Engineer: A valine at the end of a helix, flanked by leucine and glycine, marks this site on a bacterial anti-sigma factor antagonist.

The target is: MNTPIDIKKKSVGSVEIFEFHGELDETNADKTFTAVYNTIGDFTGKKIIFNLSGLKYLNSKSIGYIADIFSNIEDGNGTMYITNMTEEVKDTLELVGITSIISIADTEEEALTAIGA

The starting minibinder is: MSIEELFEKAKISLKELKEKNPDEDNVAYKAMKKFLDKEEKKGKLTEDKLEFIIRLALYTIYF

Predicted structure:
């Protein structure tokens, strides 16, 4: 039985927004991020927001995937934001230091403004 | 700690992670290793990126 996770995807102009709901753990991380990679496709010039407003937990494997996605976006001269971190997720991401390398905004709207969408 | 020292520490941390989690599907290890190697090759390593690798590797081992 896999831990529930749902990704809601939308676009605002050229910005692709992935909204995470549930928990990311060993039972669902591979399938979830495979779907994210497939949805993004070519990373060239991509503008991506990961809205974490519904994400209650994530494991180290999932953080590794996020870092890989960021690296691919950076290589393509794109832009990536993480927004709306919940308290526990924020503590974890700050502890491992990924918040020092990926752009952070409190809200999706702030990230959209920073990106210029 | 210098960038060179952090780079060596990051490599040691990843080796330790690999040894403690030798599963072929250790995606956290693979992602961190790919990130480190890619950033090094492109000359984009920073103190923050190296600290991230080190801290995530340790987090993975203990949590």
């Amino acid at each position: 039985m896999n831990t529930p996770i749902d990704i809601k995807k939308k676009s605002v102009g050229s910005v692709e927004i992935f909204e995470f709901h549930g928990e990311l753990d060993e039972t669902n991380a591979d399938k979830t991020f495979t779907a994210v990679y497939n949805t993004i496709g070519d990373f060239t010039g991509k503008k991506i927001i990961f809205n974490l407003s519904g994400l209650k937990y994530l494991n180290s494997k999932s953080i590794g995937y996020i870092a890989d996605i960021f690296s691919n976006i950076e290589d393509g001269n794109g832009t990536m934001y993480i927004t709306n971190m919940t308290e526990e997720v924020k503590d974890t991401l700050e502890l491992v230091g990924i918040t020092s390398i990926i752009s952070i905004a409190d809200t999706e709207e702030e990230a959209l403004t920073a990106i210029g969408a | 700690m210098s960038i060179e020292e952090l780079f060596e520490k990051a490599k040691i941390s990843l080796k330790e992670l690999k040894e403690k989690n030798p599963d072929e599907d250790n995606v956290a290890y693979k992602a961190m290793k790919k990130f480190l190697d890619k950033e090094e090759k492109k000359g984009k390593l920073t103190e923050d990126k190296l600290e991230f690798i080190i801290r995530l590797a340790l987090y993975t081992i203990y949590f």

How do they meet?

Analyst: That valine is the target's V96, part of a nonpolar patch under the binder's third helix. The binder's second helix follows a more polar target stretch, from K61 to D75. All structures and binding effects here are predictions, and experiments might show otherwise.

Engineer: The first round makes F52M and R55H in the binder's third helix. What happens?

Analyst: The pair ranks lower than the start. Binder F52 reaches target I63, A67, V96, G97, I98 and I101, whereas methionine keeps only G97, I98 and I101. Histidine meets V96 as arginine does. Losing the broad ring may be the cost, though the edits aren't separated.

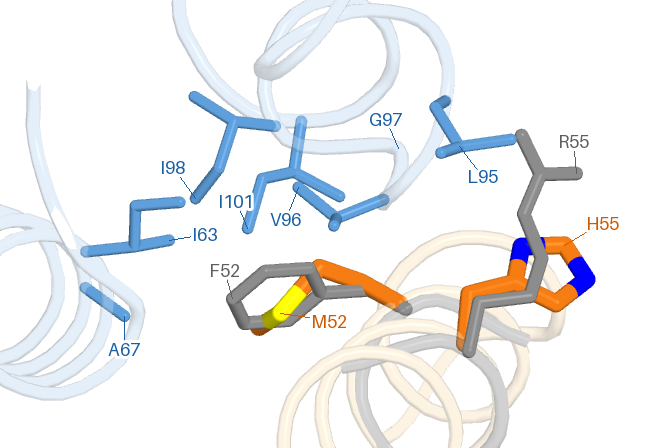
F52M and R55H near target I63, A67, V96 and I101, with old side chains gray, new ones orange and target residues blue. The close-ups each come from a single predicted structure, whose polar contacts are dashed; only those that persist from model to model count as bonds in the text.

Engineer: What about D48L and R55E, in that same helix?

Analyst: They are computed to be unfavorable. Both keep their target partners, S100 and V96 respectively, but binder K38 loses its hydrogen bond to target S71. A new negative charge near target E94 might also hurt.

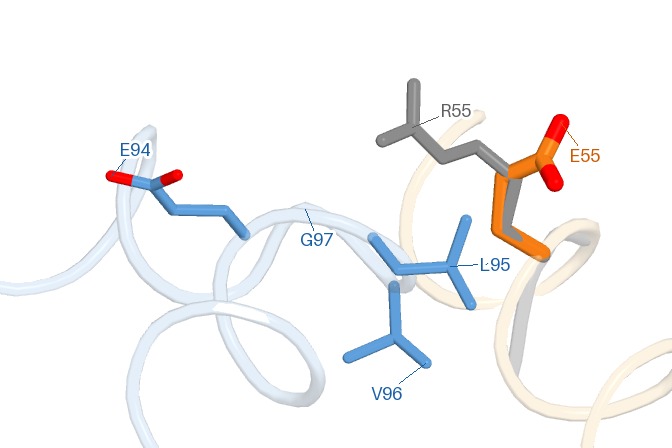
R55E beside target E94, L95, V96 and G97.

Engineer: And R55N with L14F, in the first helix?

Analyst: That is a far poorer predicted binder, and the contacts don't explain why. Asparagine still meets target V96, and neither side chain at binder position 14 steadily touches the target.

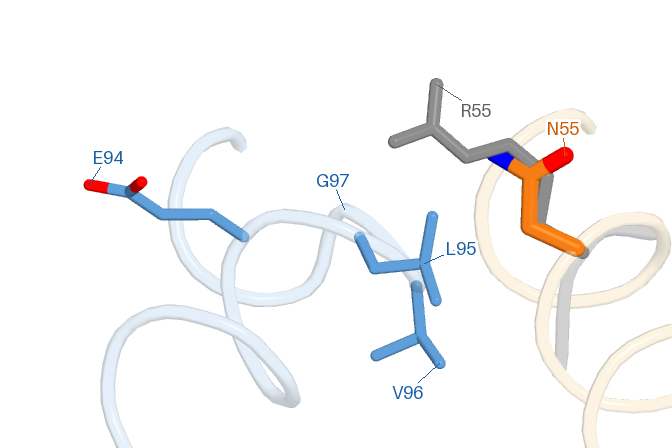
R55N with target E94 through G97.

Engineer: How do K44N, in a loop, and Y59S, in the third helix, fare?

Analyst: They come out behind in the prediction. The tyrosine lies against target T92, L95 and V96, while little serine only grazes S60 and V96. The loop residue is marginal either way, so lost aromatic coverage is the likelier cause.

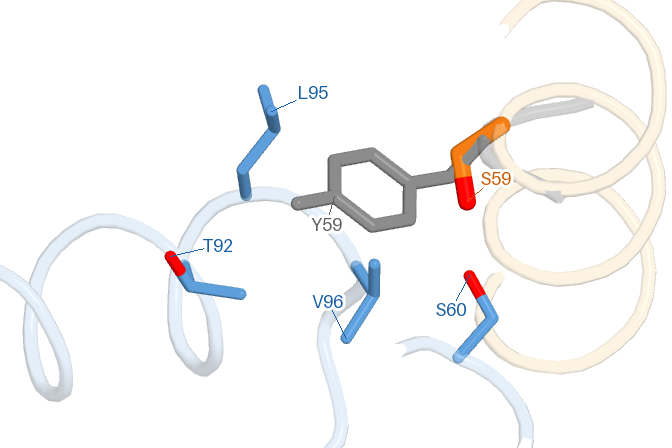
Y59S among target S60, T92, L95 and V96.

Engineer: Suppose the third helix takes F52I and T60I.

Analyst: The design ranks far lower. In the parent sequence, F52 spans the nonpolar patch and T60 hydrogen-bonds to target S60. Isoleucine offers neither ring nor hydroxyl, but the variant can't be placed reliably, so its contacts are unknown.

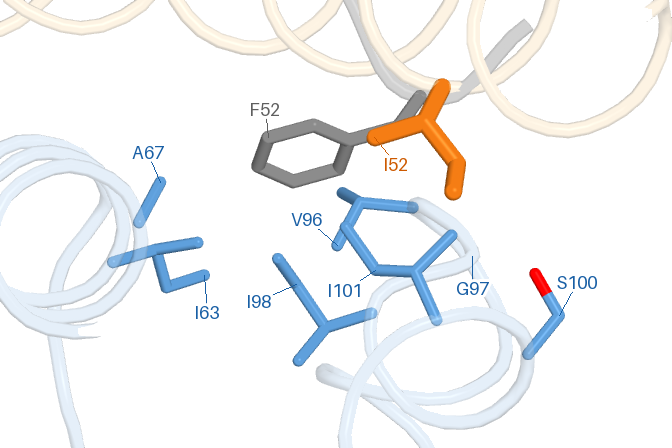
F52I with target I63, A67, V96, I98 and I101.

Engineer: What do V27M, in the second helix, and R55M do?

Analyst: They are predicted to be harmless, with no gain to carry forward. Binder M27 keeps target K61 but loses Y65, and M55 stays against target V96. Methionine may stand in for arginine's long nonpolar stem.

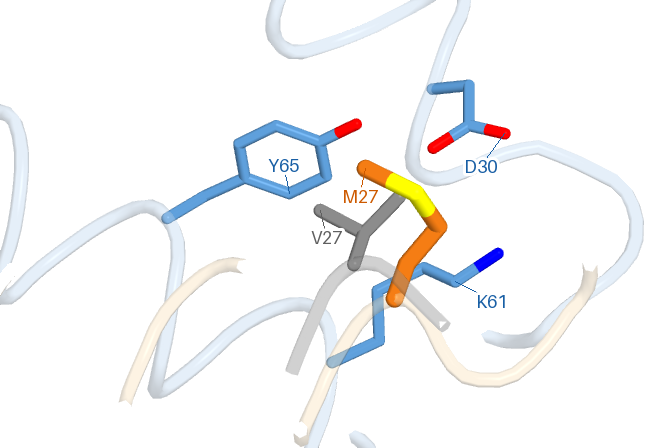
V27M near target D30, K61 and Y65.

Engineer: Next come D48T and L56N, both in the third helix.

Analyst: These are computed to be strongly unfavorable. Threonine retains target S100, but where leucine touches target S60, I63 and V96, asparagine keeps only V96. A polar amide probably suits this largely greasy spot poorly.

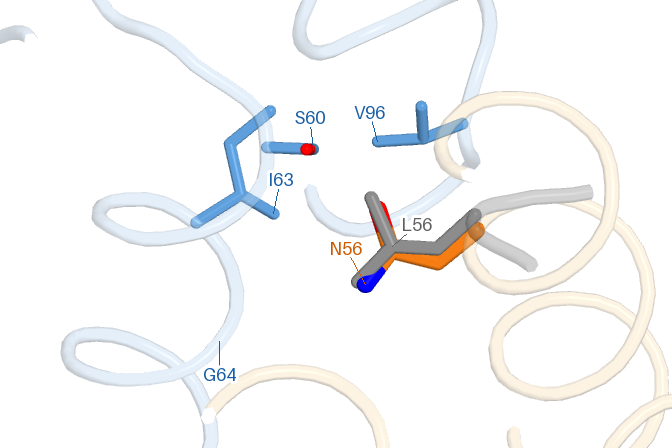
L56N facing target S60, I63, G64 and V96.

Engineer: What of V27I with E51T, in the third helix?

Analyst: The variant ranks lower, for no reason the contacts reveal. Isoleucine meets target K61 and Y65 just as valine does, and binder position 51 only brushes target V96 before and after.

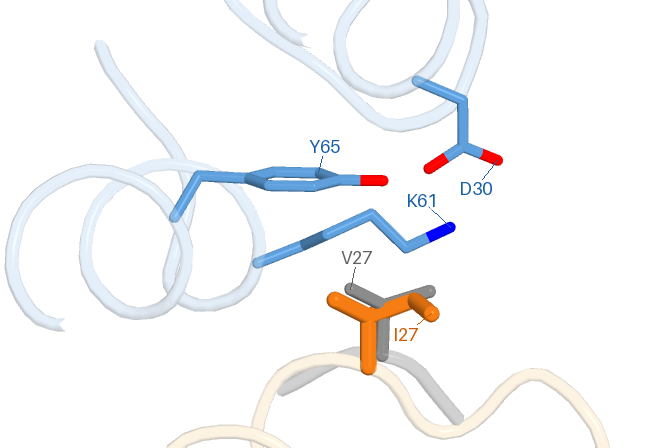
V27I beside target D30, K61 and Y65.

Engineer: And A31V in the second helix, together with L56F?

Analyst: This is a better predicted binder, and it becomes the parent sequence. Valine, like alanine, sits against target G64. Phenylalanine keeps target S60 and I63 and trades V96 for G64. Glycine has no side chain, so larger nonpolar groups may fill the space above it, though neither edit can be credited alone.

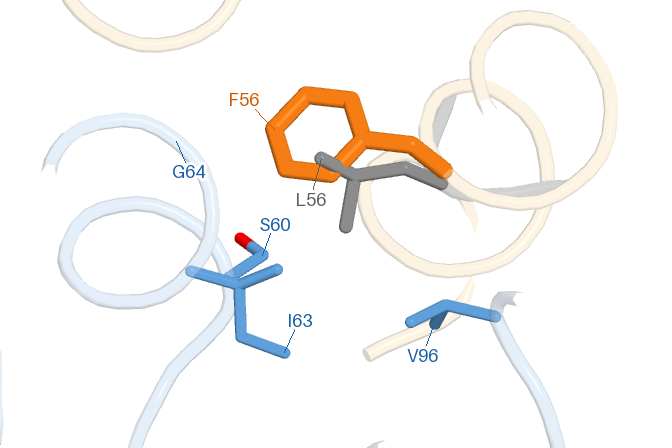
L56F with target S60, I63, G64 and V96.

Engineer: On that parent sequence, what do I12K, in the first helix, and T60A do?

Analyst: The ranking is about level, so neither is kept. Binder position 12 has no lasting target contact in either form. Alanine gives up threonine's hydrogen bond to target S60, which suggests that bond is dispensable.

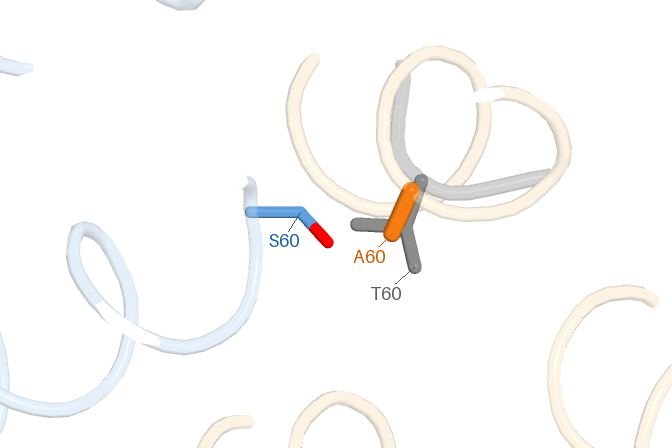
T60A next to target S60.

Engineer: How about K34N, in the second helix, with F52I?

Analyst: They are predicted to be very harmful. Asparagine loses lysine's salt bridge to target D68, and isoleucine falls short of target I63 and A67. Binder D48 also leaves target S100, and binder R55 loses the hydrogen bonds it makes in this parent sequence to the backbone of target E94 and L95. Either edit could contribute.

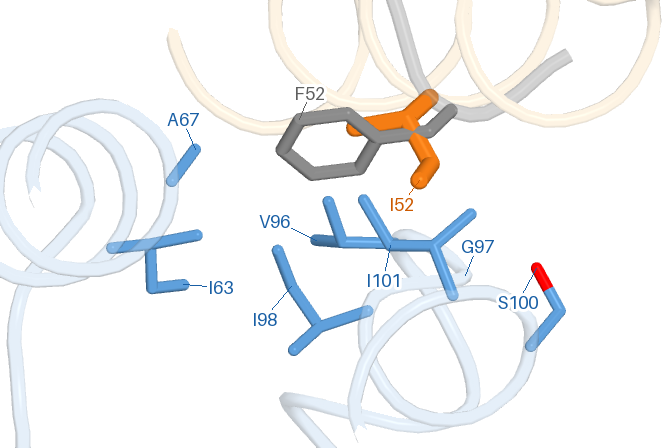
F52I amid target I63, A67, V96, S100 and I101.

Engineer: What happens when V27I is paired with D48A?

Analyst: It ties, roughly, with the parent sequence, which stays. Isoleucine adds target G64 and D68, while alanine nearly lets go of S100. Nonpolar contact grows elsewhere, but binder K38 and E39 lose hydrogen bonds to target N72 and S71, so the changes may cancel.

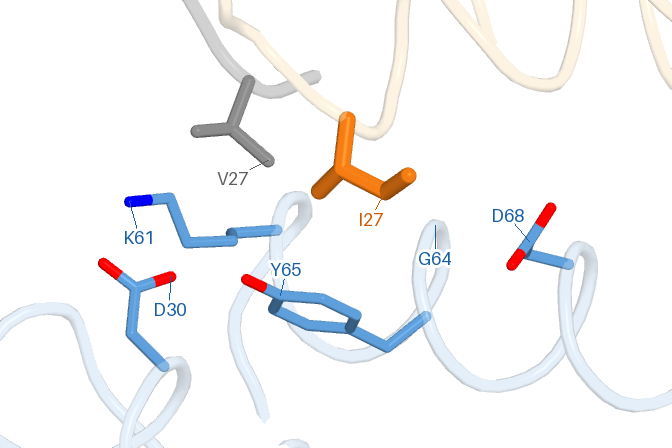
V27I with target K61, G64, Y65 and D68.

Engineer: And K42S, late in the second helix, with D48K?

Analyst: They are computed to be neutral and aren't adopted. Serine loses lysine's salt bridge to target D75, while binder K44 gains a hydrogen bond to the backbone of target E74, perhaps compensating. Binder position 48 touches target S100 with either charge.

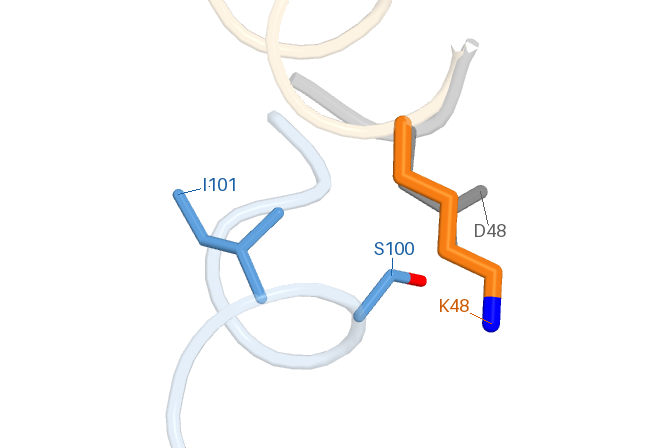
D48K beside target S100 and I101.

Engineer: What about K38L, in the second helix, and F52R?

Analyst: They come out far behind in the prediction, with no trustworthy placement to read new contacts from. Leucine cannot reproduce lysine's hydrogen bonds to target S71 and N72 or its salt bridge to D75. Arginine would bring a charge into the nonpolar patch. Both are plausible costs.

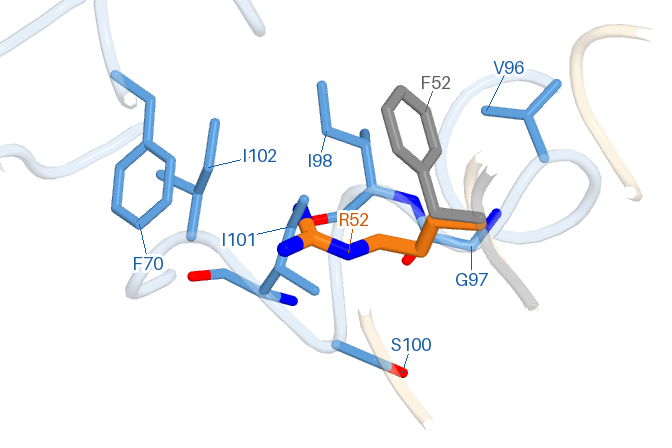
F52R, laid onto the earlier design's pose, near target F70, V96, I98 and I101.

Engineer: How does a round with D48E and Y59T go?

Analyst: It yields a poorer predicted binder. Glutamate preserves the contact with target S100. Threonine holds target L95 and V96 but misses S60 and T92, which tyrosine reaches. As with serine, a small hydroxyl side chain seems unable to replace the ring.

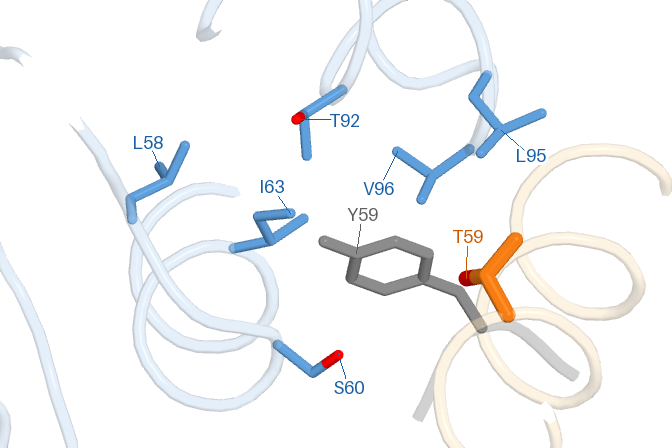
Y59T near target S60, T92, L95 and V96.

Engineer: And V27L with T60N?

Analyst: The pair ranks about the same, leaving the parent sequence in place. Leucine adds target G64, and asparagine still hydrogen-bonds to target S60. Binder V31 shifts from target G64 to A67, and binder F35 gains target F70 and I101, perhaps offset by lost hydrogen bonds to target S71 and N72.

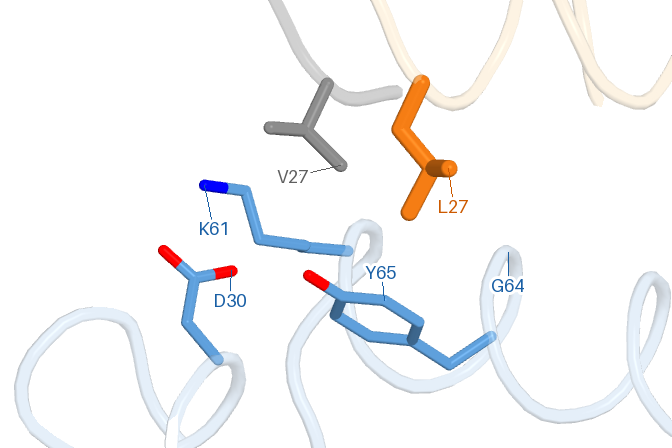
V27L alongside target K61, G64 and Y65.

Engineer: What do V27I and M32I do in the second helix?

Analyst: They are predicted to be helpful, and both are carried forward. Binder I27 adds target D68 to K61 and Y65. Binder M32 skims target G64 and A67, whereas I32 makes no steady contact. Binder V31 gains target A67 and binder K34 hydrogen-bonds to target S71, although binder K38 and E39 lose their bonds to N72 and S71. Since V27I brings no gain in its other pairings, M32I or the combination may reseat the helix.

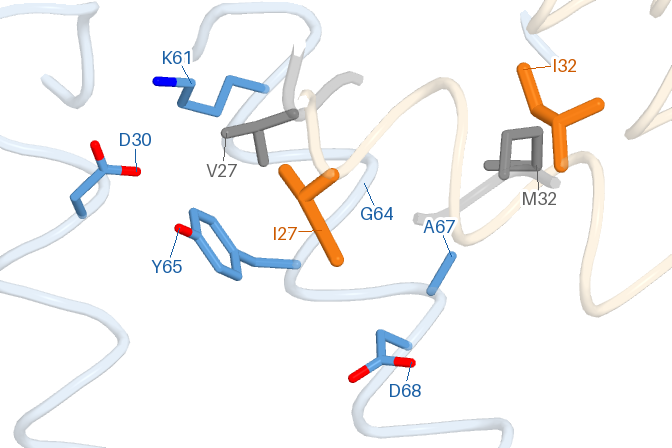
V27I and M32I with target K61, G64, Y65, A67 and D68.

Engineer: From there, what of E51T and L58I in the third helix?

Analyst: The ranking hardly moves, and they aren't kept. Binder position 51 still only grazes target V96, and position 58 stays off the interface. Binder R55 loses its hydrogen bonds to the backbone of target E94 and L95, so those appear optional.

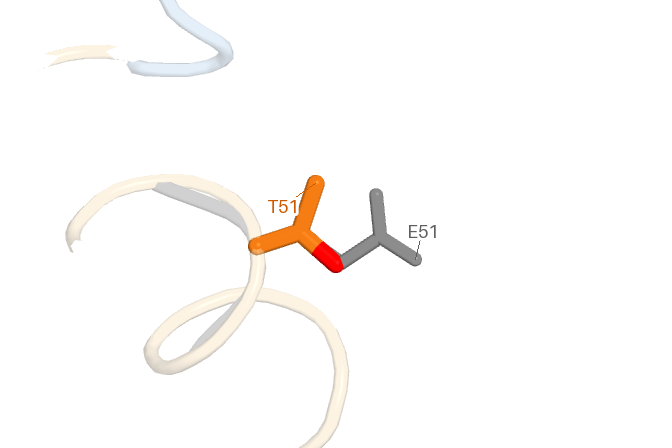
E51T, with no target residue close enough to be drawn.

Engineer: Which design is best overall?

Analyst: The one carrying V27I, A31V, M32I and L56F. It ranks far higher than the start, and its interface is predicted with confidence.

Its sequence is: MSIEELFEKAKISLKELKEKNPDEDNIAYKVIKKFLDKEEKKGKLTEDKLEFIIRFALYTIYF

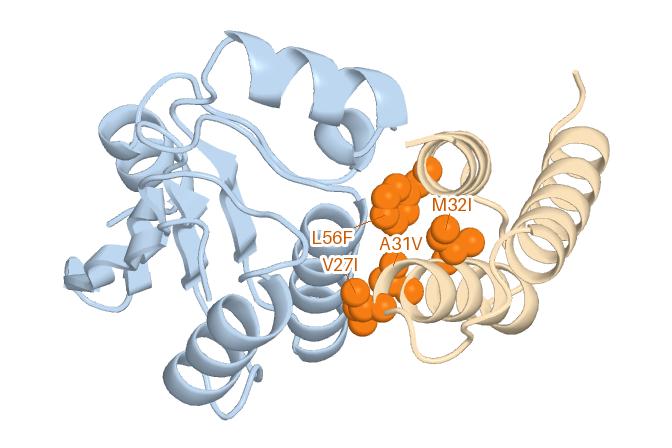
The whole final complex, target pale blue and binder pale orange, with side chains that differ from the start as orange spheres.

Engineer: So what does this target want from a binder?

Analyst: The edits come in pairs, so lessons about single positions are inferences. The predictions favor aromatic rings along the binder's third helix: F52 over target A67, V96, I98 and I101, F56 by target I63 and G64, and Y59 across target T92, L95 and V96. On the second helix they favor branched nonpolar I27 and V31 facing the target, accompanied by I32. Binder lysines K34, K38 and K49 pair with target D68, D75 and E74 respectively, though K49 is never varied.

Binder positions 48 and 60 accept several side chains, and position 55 fares best with long arginine or methionine against target V96. The predictions disfavor replacing the rings at 52 or 59, putting a polar amide at 56, and possibly removing the charges at 34 or 38.